# Substitutions in a minibinder against a Paenibacillus HTH LytTR-type domain-containing protein

Target sequence: MKSIVVIRREGKVLHDQAQWLNIEDVNFSEPEKIRGEIRTVLHTDNGEFVYCTTNDQIVELLSKESGFLITDRGRMANLKKEIVIDYEARKIFYQRYKSFVTIANSKLKLLKQYMHRHKK

Starting binder: DDEHDAELIRAIKYQLRYFGRHFGREFRDLFRDFDGDDDDDFDFFDDYDDRDRRRVYRRNLSILIQLVEELENPETRRRARRLLRRLRRLIQ

Backbone model:
């Protein structure tokens, strides 16, 4: 079981302790500018976490895991979670529409192929 | 295992970037002693003012201490603990 080192974020406040986050708990990741730096934010059912290394590193790690797909620039979606895909809006929704990750037009075909192969 | 400590080492190196206001020979020697072969470009975070410096150092030192104590390899952990002691003296 693979875990990564992250820092919990509540609003704009970063915690002063690191923790391990199980990769399977990640809904999606996206880049965000935080205090002048581009950092990767990992979205889960239990809050938001900031990755302690680069976006390229987290993309590399998540790309090796079943169910993760690059859906847009710098963004990874976990397709094994409970999701609702709006192909017209090009968004993957999590947490019953409380959060979403975008889908680039060029990624729609790959996403549809994945969903056809793995969903009834 | 090796992947566990590798992830921690990446996070430790990242957190060290917050101490860039102590940039100088002592800090470069400290960082070199920990990393061994790192002559890579490292961009220190220095976009915070002096009023925030104490808070930034306190937060990142707390995180750094935690990461060091979670290292599984005894030699790596000992080296990282030595780095931490030297860093704390440097930023007093």
């Amino acid at each position: 079981m693979k875990s990564i080192v992250v820092i919990r974020r509540e609003g704009k406040v970063l915690h002063d302790q690191a923790q391990w986050l199980n990769i399977e708990d990640v809904n999606f990741s996206e880049p965000e500018k935080i205090r002048g730096e581009i950092r990767t934010v990992l979205h889960t059912d239990n809050g938001e976490f900031v990755y302690c290394t680069t976006n390229d590193q987290i993309v590399e790690l998540l790309s090796k895991e079943s169910g993760f797909l690059i859906t847009d620039r710098g963004r990874m979606a976990n397709l094994k979670k409970e999701i609702v895909i709006d192909y017209e809006a090009r968004k993957i929704f999590y947490q019953r529409y409380k959060s979403f990750v975008t889908i680039a037009n060029s990624k729609l075909k790959l996403l549809k192929q994945y969903m056809h192969r793995h969903k009834k | 295992d090796d992947e566990h400590d590798a992830e921690l080492i990446r996070a430790i190196k990242y957190q060290l970037r917050y101490f860039g206001r102590h940039f100088g020979r002592e800090f470069r020697d400290l960082f070199r002693d920990f990393d061994g072969d790192d002559d890579d470009d490292f961009d220190f975070f220095d976009d915070y003012d002096d009023r925030d410096r104490r808070r930034v150092y306190r937060r990142n030192l707390s995180i750094l201490i935690q990461l060091v104590e979670e290292l599984e390899n005894p030699e790596t952990r000992r080296r990282a603990r030595r780095l931490l002691r030297r860093l704390r003296r440097l930023i007093q």

All structures and binding effects described here are predictions from modelled interfaces, and none has been measured.

## 1. Mutant Y18F

Y18, in the binder's first helix, hydrogen-bonds to target R39. The Y18F variant is predicted to bind more strongly than the starting design and becomes the best design so far.

Without the hydroxyl, the ring rests against R39, while binder Y14 loses its contacts with that arginine. A hydrogen bond here seems dispensable, perhaps because an exposed polar pair gains little over bonding to water.

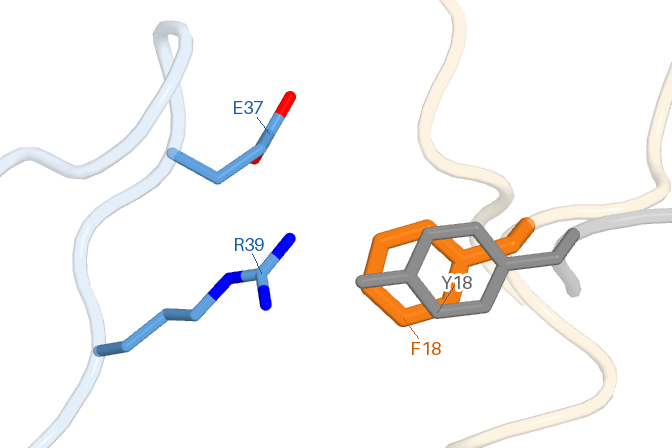
Y18F beside target E37 and R39, with the old side chain in gray, the new one in orange and target residues in blue. In every panel, a dashed line is a polar contact in that particular model; only those that persist from model to model count as bonds in the text.

## 2. Mutant Q66L

Binder Q66, in the third helix, touches target A18 and hydrogen-bonds to its backbone. Q66L is a predicted gain for binding and is carried forward.

The leucine reaches target V5, A18, Q19 and W20, a largely nonpolar patch that plausibly favors a hydrocarbon over an amide. The binder also shifts: its E3 and R10 form salt bridges with target K64 and E60, while its H4 and E7 lose contacts. Some of the benefit may come from this repositioning.

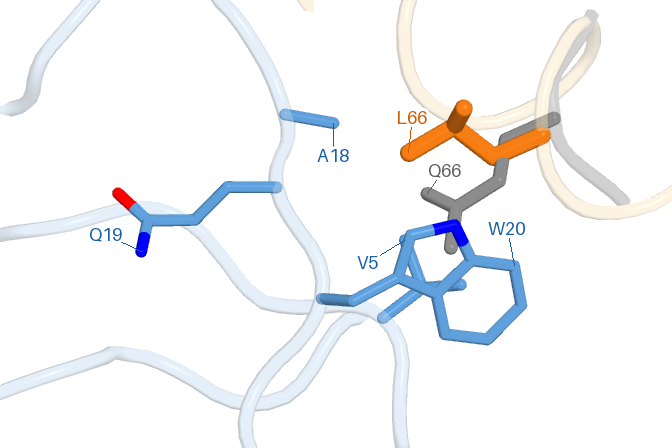
Q66L with target V5, A18, Q19 and W20, the old binder laid onto the new pose.

## 3. Mutant E3D, F45K, I63F

In the binder, E3 pairs with target K64, the loop residue F45 lies against target E37, and I63 in the third helix contacts target V5, I7, A18 and C52. Against the target, the triple mutant is predicted to perform far worse than the best design so far, and it is set aside.

The shorter D3 loses its salt bridge, while K45 gains one with target E37. F63 keeps the isoleucine's partners and adds target V6. The ring may be too bulky for this site, but its effect cannot be separated from the others.

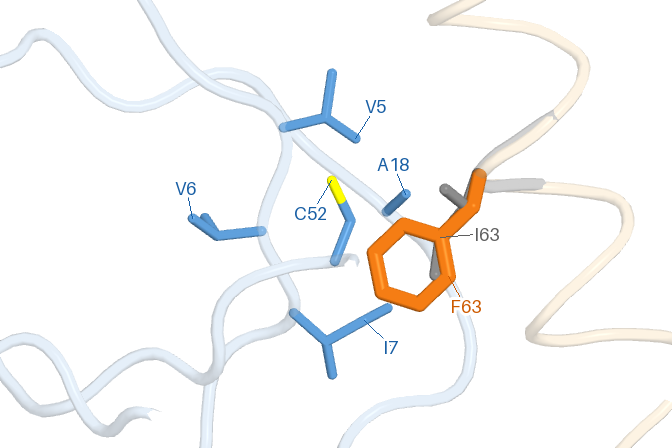
I63F among target V5, V6, I7, A18 and C52.

## 4. Mutant A11I

A11, in the binder's first helix, only grazes target T53 and Q57. Our model suggests that A11I hinders recognition of the target, so alanine stays.

Isoleucine adds only faint contact with target Y51 and C52. Binder E7 and L8 now touch target M1, but the E3 salt bridge to target K64 and the F45 contact with target E37 disappear. The larger side chain may displace the helix without finding a pocket to fill.

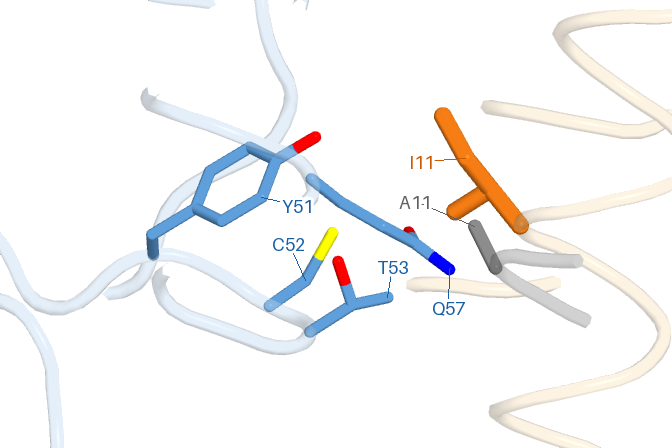
A11I near target Y51, C52, T53 and Q57.

## 5. Mutant E7W, I63M, L66V

Binder E7, in the first helix, brushes target K2 and L61, while binder I63 and L66 cover the nonpolar patch around target V5 and A18. This variant is expected to bind much less strongly and is not kept.

The model cannot place it reliably on the target. Both central residues remain hydrophobic but change shape, which may spoil their fit, although the bulky tryptophan could also be responsible.

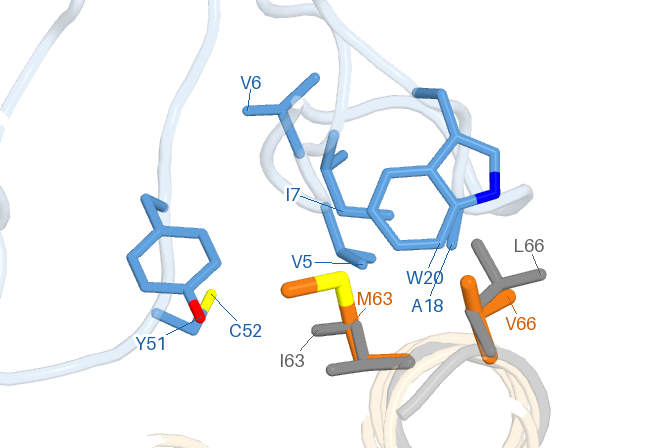
I63M and L66V with target V5, V6, I7, A18, W20, Y51 and C52.

## 6. Mutant I63L

Binder I63 sits against target V5, I7, A18 and C52. I63L is a large predicted loss for binding, and isoleucine is retained.

Leucine still touches target I7 and A18 but no longer reaches V5 or C52. The two side chains are isomers, with isoleucine branching closer to the backbone, so the site appears to select for shape as well as hydrophobicity.

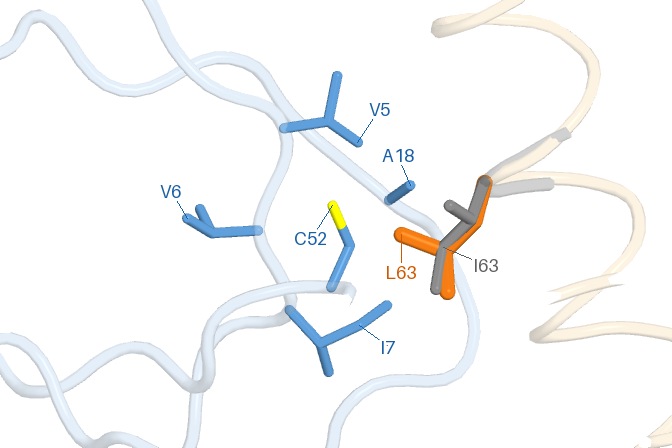
I63L with target V5, V6, I7, A18 and C52.

## 7. Mutant D40F, F45D, D52E

Of the two binder loop residues, D40 has no lasting contact and F45 touches target E37. Binder D52, in the third helix, forms a salt bridge with target R35. This form is expected to perform on a par with the best design so far, which remains unchanged.

E52 preserves the charge and the bridge, while neither F40 nor D45 engages the target. Binder R17 gains a salt bridge to target E37 as binder R10 loses its own to target E60. These peripheral changes may be minor, or they may cancel.

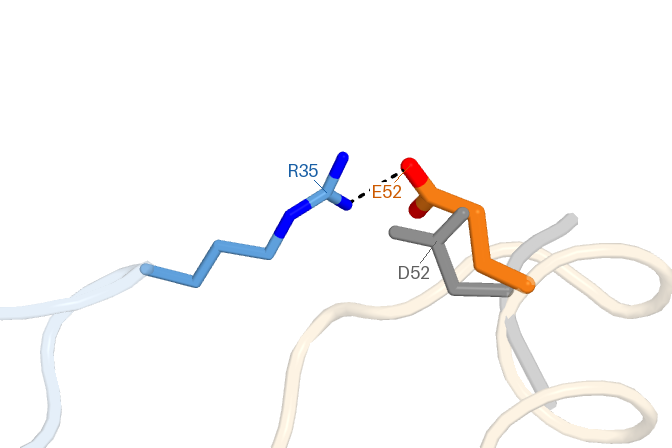
D52E beside target R35.

## 8. Mutant E7I, A11T, I63F

Binder E7 lightly touches target K2 and L61, A11 lightly touches target T53 and Q57, and I63 sits in the target's nonpolar patch. Our model suggests that these substitutions severely hinder recognition, and they are discarded.

No dependable binding arrangement emerges. Positions 11 and 63 have each proved sensitive to a single substitution, making A11T and I63F plausible causes, though neither is isolated.

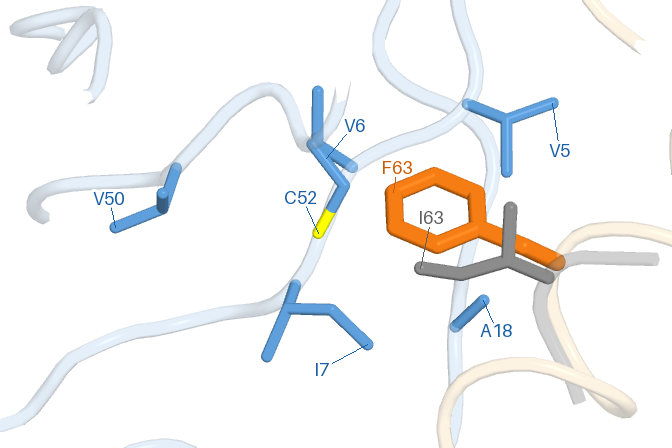
I63F with target V5, V6, I7, A18, V50 and C52.

## 9. Mutant E7I, R54E, R59I

Binder E7 skims target K2 and L61. In the third helix, R54 makes no regular contact, whereas R59 touches target I7 and L14, hydrogen-bonds to the backbone of L14 and H15, and pairs with D16. The variant is predicted to bind more strongly and becomes the best design so far.

Binder I59 lies against target I7 and D16, and binder R55 takes over a hydrogen bond to the target L14 backbone. Binder I7 only brushes target L61, and E54 stays clear. Isoleucine at 59 may extend the nonpolar core while a neighbor supplies the polar bond, but the gain belongs to the three substitutions together.

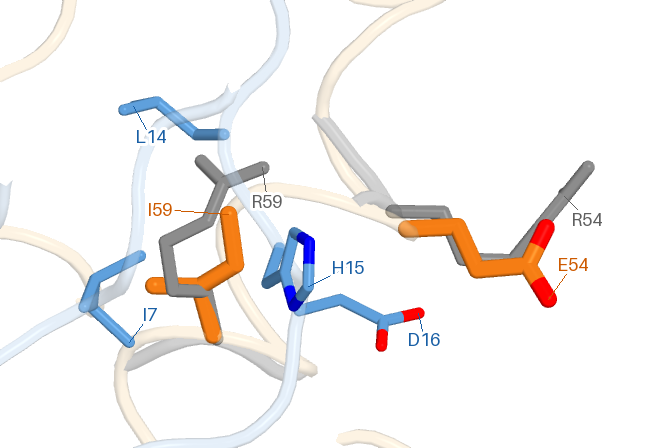
R59I and R54E with target I7, L14, H15 and D16.

## 10. Mutant A11R, F45I, L66I

Binder A11 lies just within reach of target C52 and T53, F45 touches target E37, and L66 contacts target V5, A18, Q19 and W20. The combination is a large predicted loss for binding and is dropped.

The modelled complex is too uncertain for contacts to be assigned. Arginine may crowd position 11, or isoleucine's branching may fit poorly at 66.

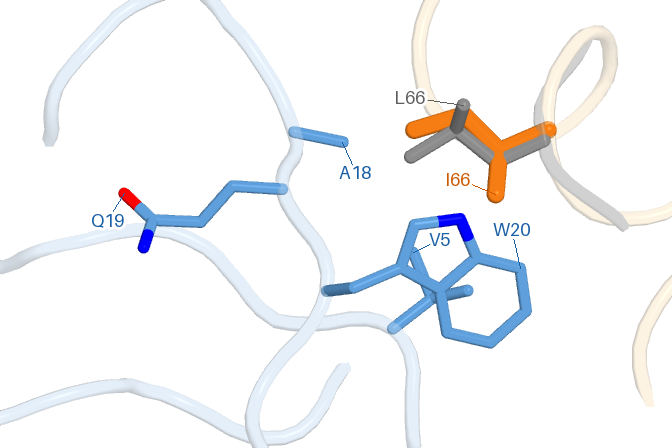
L66I with target V5, A18, Q19 and W20.

## 11. Mutant Q15I, L66M, E70L

Q15, in the binder's first helix, hydrogen-bonds to the backbone of target C52. Binder L66 and E70, one helical turn apart, both touch target W20. This form is predicted to perform far worse than the best design so far and is not adopted.

Its position on the target is unresolved. Isoleucine cannot make the side-chain hydrogen bond of Q15, and methionine is more flexible than leucine, but the individual costs are unknown.

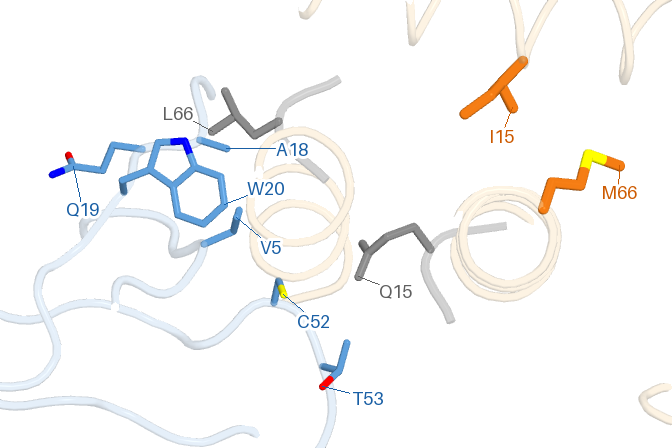
L66M and Q15I with target V5, A18, Q19, W20, C52 and T53, the variant laid onto the earlier design's pose.

## 12. Mutant A11D, R55K, L66H

Binder A11 sits at the edge of target C52 and T53, R55 hydrogen-bonds to the target L14 backbone, and L66 covers the patch beside target W20. Our model suggests that this set greatly hinders recognition, so it is left behind.

No trustworthy complex is obtained. Aspartate puts a charge close to the target surface, lysine shortens a hydrogen-bond donor, and histidine brings a polar ring to a nonpolar site. Any of these could contribute.

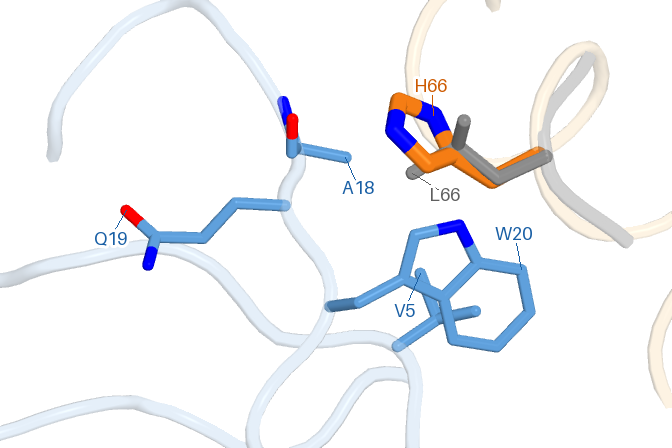
L66H with target V5, A18, Q19 and W20.

## 13. Mutant L66F

Binder L66 contacts target V5, A18, Q19 and W20. The L66F variant is predicted to bind much less strongly, and leucine stays.

The model finds no convincing placement for this binder. Because the substitution stands alone and remains hydrophobic, the size or flatness of the ring is the likely difficulty.

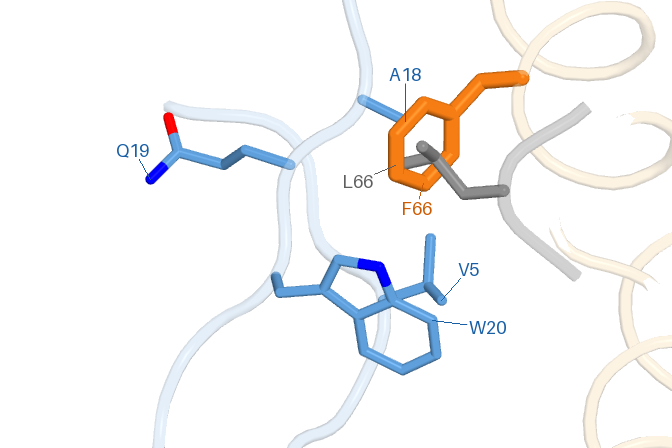
L66F with target V5, A18, Q19 and W20.

## 14. Mutant L8F

L8, in the binder's first helix, has no persistent target contact at this stage. L8F is a large predicted loss for binding and is not carried forward.

F8 does not engage the target either, so the contacts leave the result unexplained. The ring might disturb the packing of the binder's own helices.

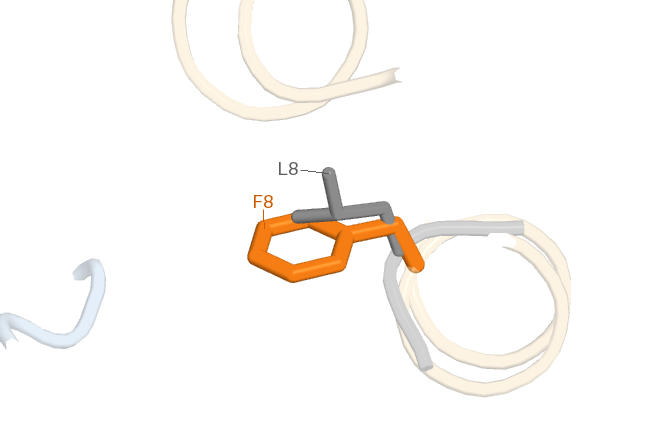
L8F, with no target residue close enough to be drawn.

## 15. Mutant R10H, Q15I, L66F

In the binder's first helix, R10 touches target Q57 and pairs with E60, and Q15 bonds to the target C52 backbone. Binder L66 lies beside target V5 and W20. This form is expected to perform far worse than the best design so far and is set aside.

Its binding geometry remains uncertain. L66F alone produces a similar outcome, so the mutant says little about the two polar interactions.

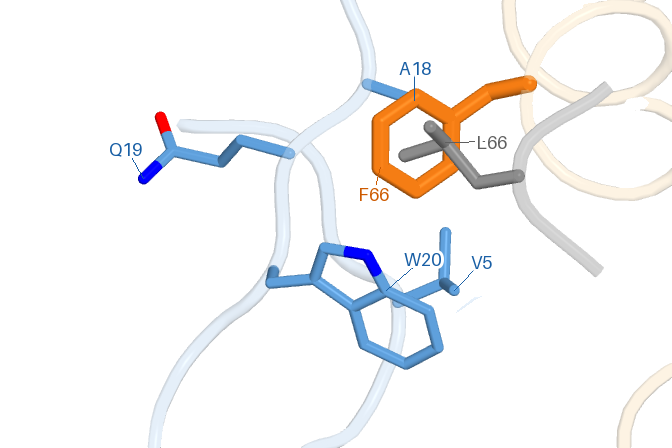
L66F in the triple mutant, with target V5, A18, Q19 and W20.

## 16. Mutant R25D, F27V, D52E, E70Q

R25 and F27, in the binder's second helix, make no sustained target contact. Binder D52 is now only marginally in touch with target R35, and E70 rests against target W20. Our model suggests that the four substitutions enhance recognition, and all are carried forward.

Q70 keeps the W20 contact and adds a hydrogen bond to the target S3 backbone, while D25, V27 and E52 stay off the target. Binder R10 and F45 lose their contacts with target Q57 and E37, respectively. Unlike a carboxylate, an amide can donate a hydrogen bond, which offers a plausible explanation, although E70Q is not tested alone.

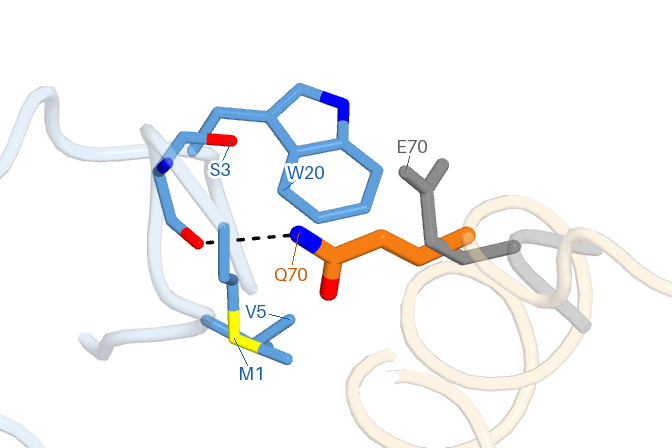
E70Q with target M1, S3, V5 and W20.

## 17. Mutant L66F

In the updated binder, L66 still contacts target V5, A18, Q19 and W20. The L66F variant is expected to bind much less strongly and is not kept.

Here the ring reaches the same four residues. Binder I7 gains contacts with target Q57 and L61, and R10 with Q57, but binder H4 leaves target M1, and binder S62 loses both target Q17 and its hydrogen bond to the A18 backbone. The ring may therefore fit only by pushing the helix out of position.

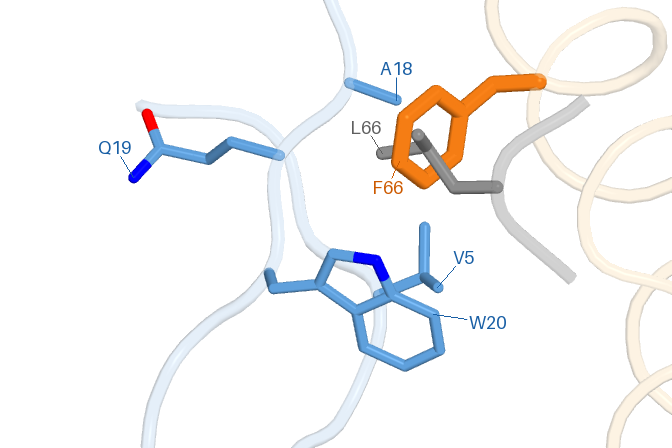
L66F in the updated binder, with target V5, A18, Q19 and W20.

## What the target wants from a binder

The best design overall is mutant 16, which carries E7I, Y18F, R25D, F27V, D52E, R54E, R59I, Q66L and E70Q. It has a confidently modelled interface and is predicted to bind far better than the starting design.

Its sequence is: DDEHDAILIRAIKYQLRFFGRHFGDEVRDLFRDFDGDDDDDFDFFDDYDDRERERVYRINLSILILLVEQLENPETRRRARRLLRRLRRLIQ

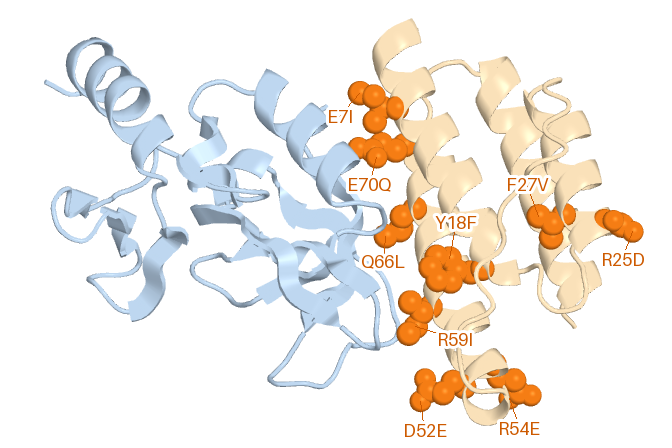
The whole final complex, with the target in pale blue, the binder in pale orange and side chains that differ from the start as orange spheres.

The predictions favor a closely fitted aliphatic core on the binder's third helix. Isoleucine at 63 covers target V5, I7, A18 and C52, and leucine at 66 covers target V5, A18, Q19 and W20. Binder I59 and L67 flank them, while binder H4, I7 and L8 meet target M1 and binder Y14 rests on target T53 and T54. Phenylalanine is preferred to tyrosine at binder position 18.

Around this core, the favored design has polar side chains that reach the target backbone: binder Q15 to C52, R55 to L14, S62 to A18 and Q70 to S3. Binder R10 and R58 add salt bridges to target E60 and D16. None of these polar contacts is tested by a single substitution, so their individual value is less certain.

The predictions argue against leucine at binder position 63, phenylalanine at 66 or 8, and isoleucine in place of the small A11. Every mutant that replaces I63 or L66 fares far worse, so the model favors keeping those two shapes exactly and varying the residues around them.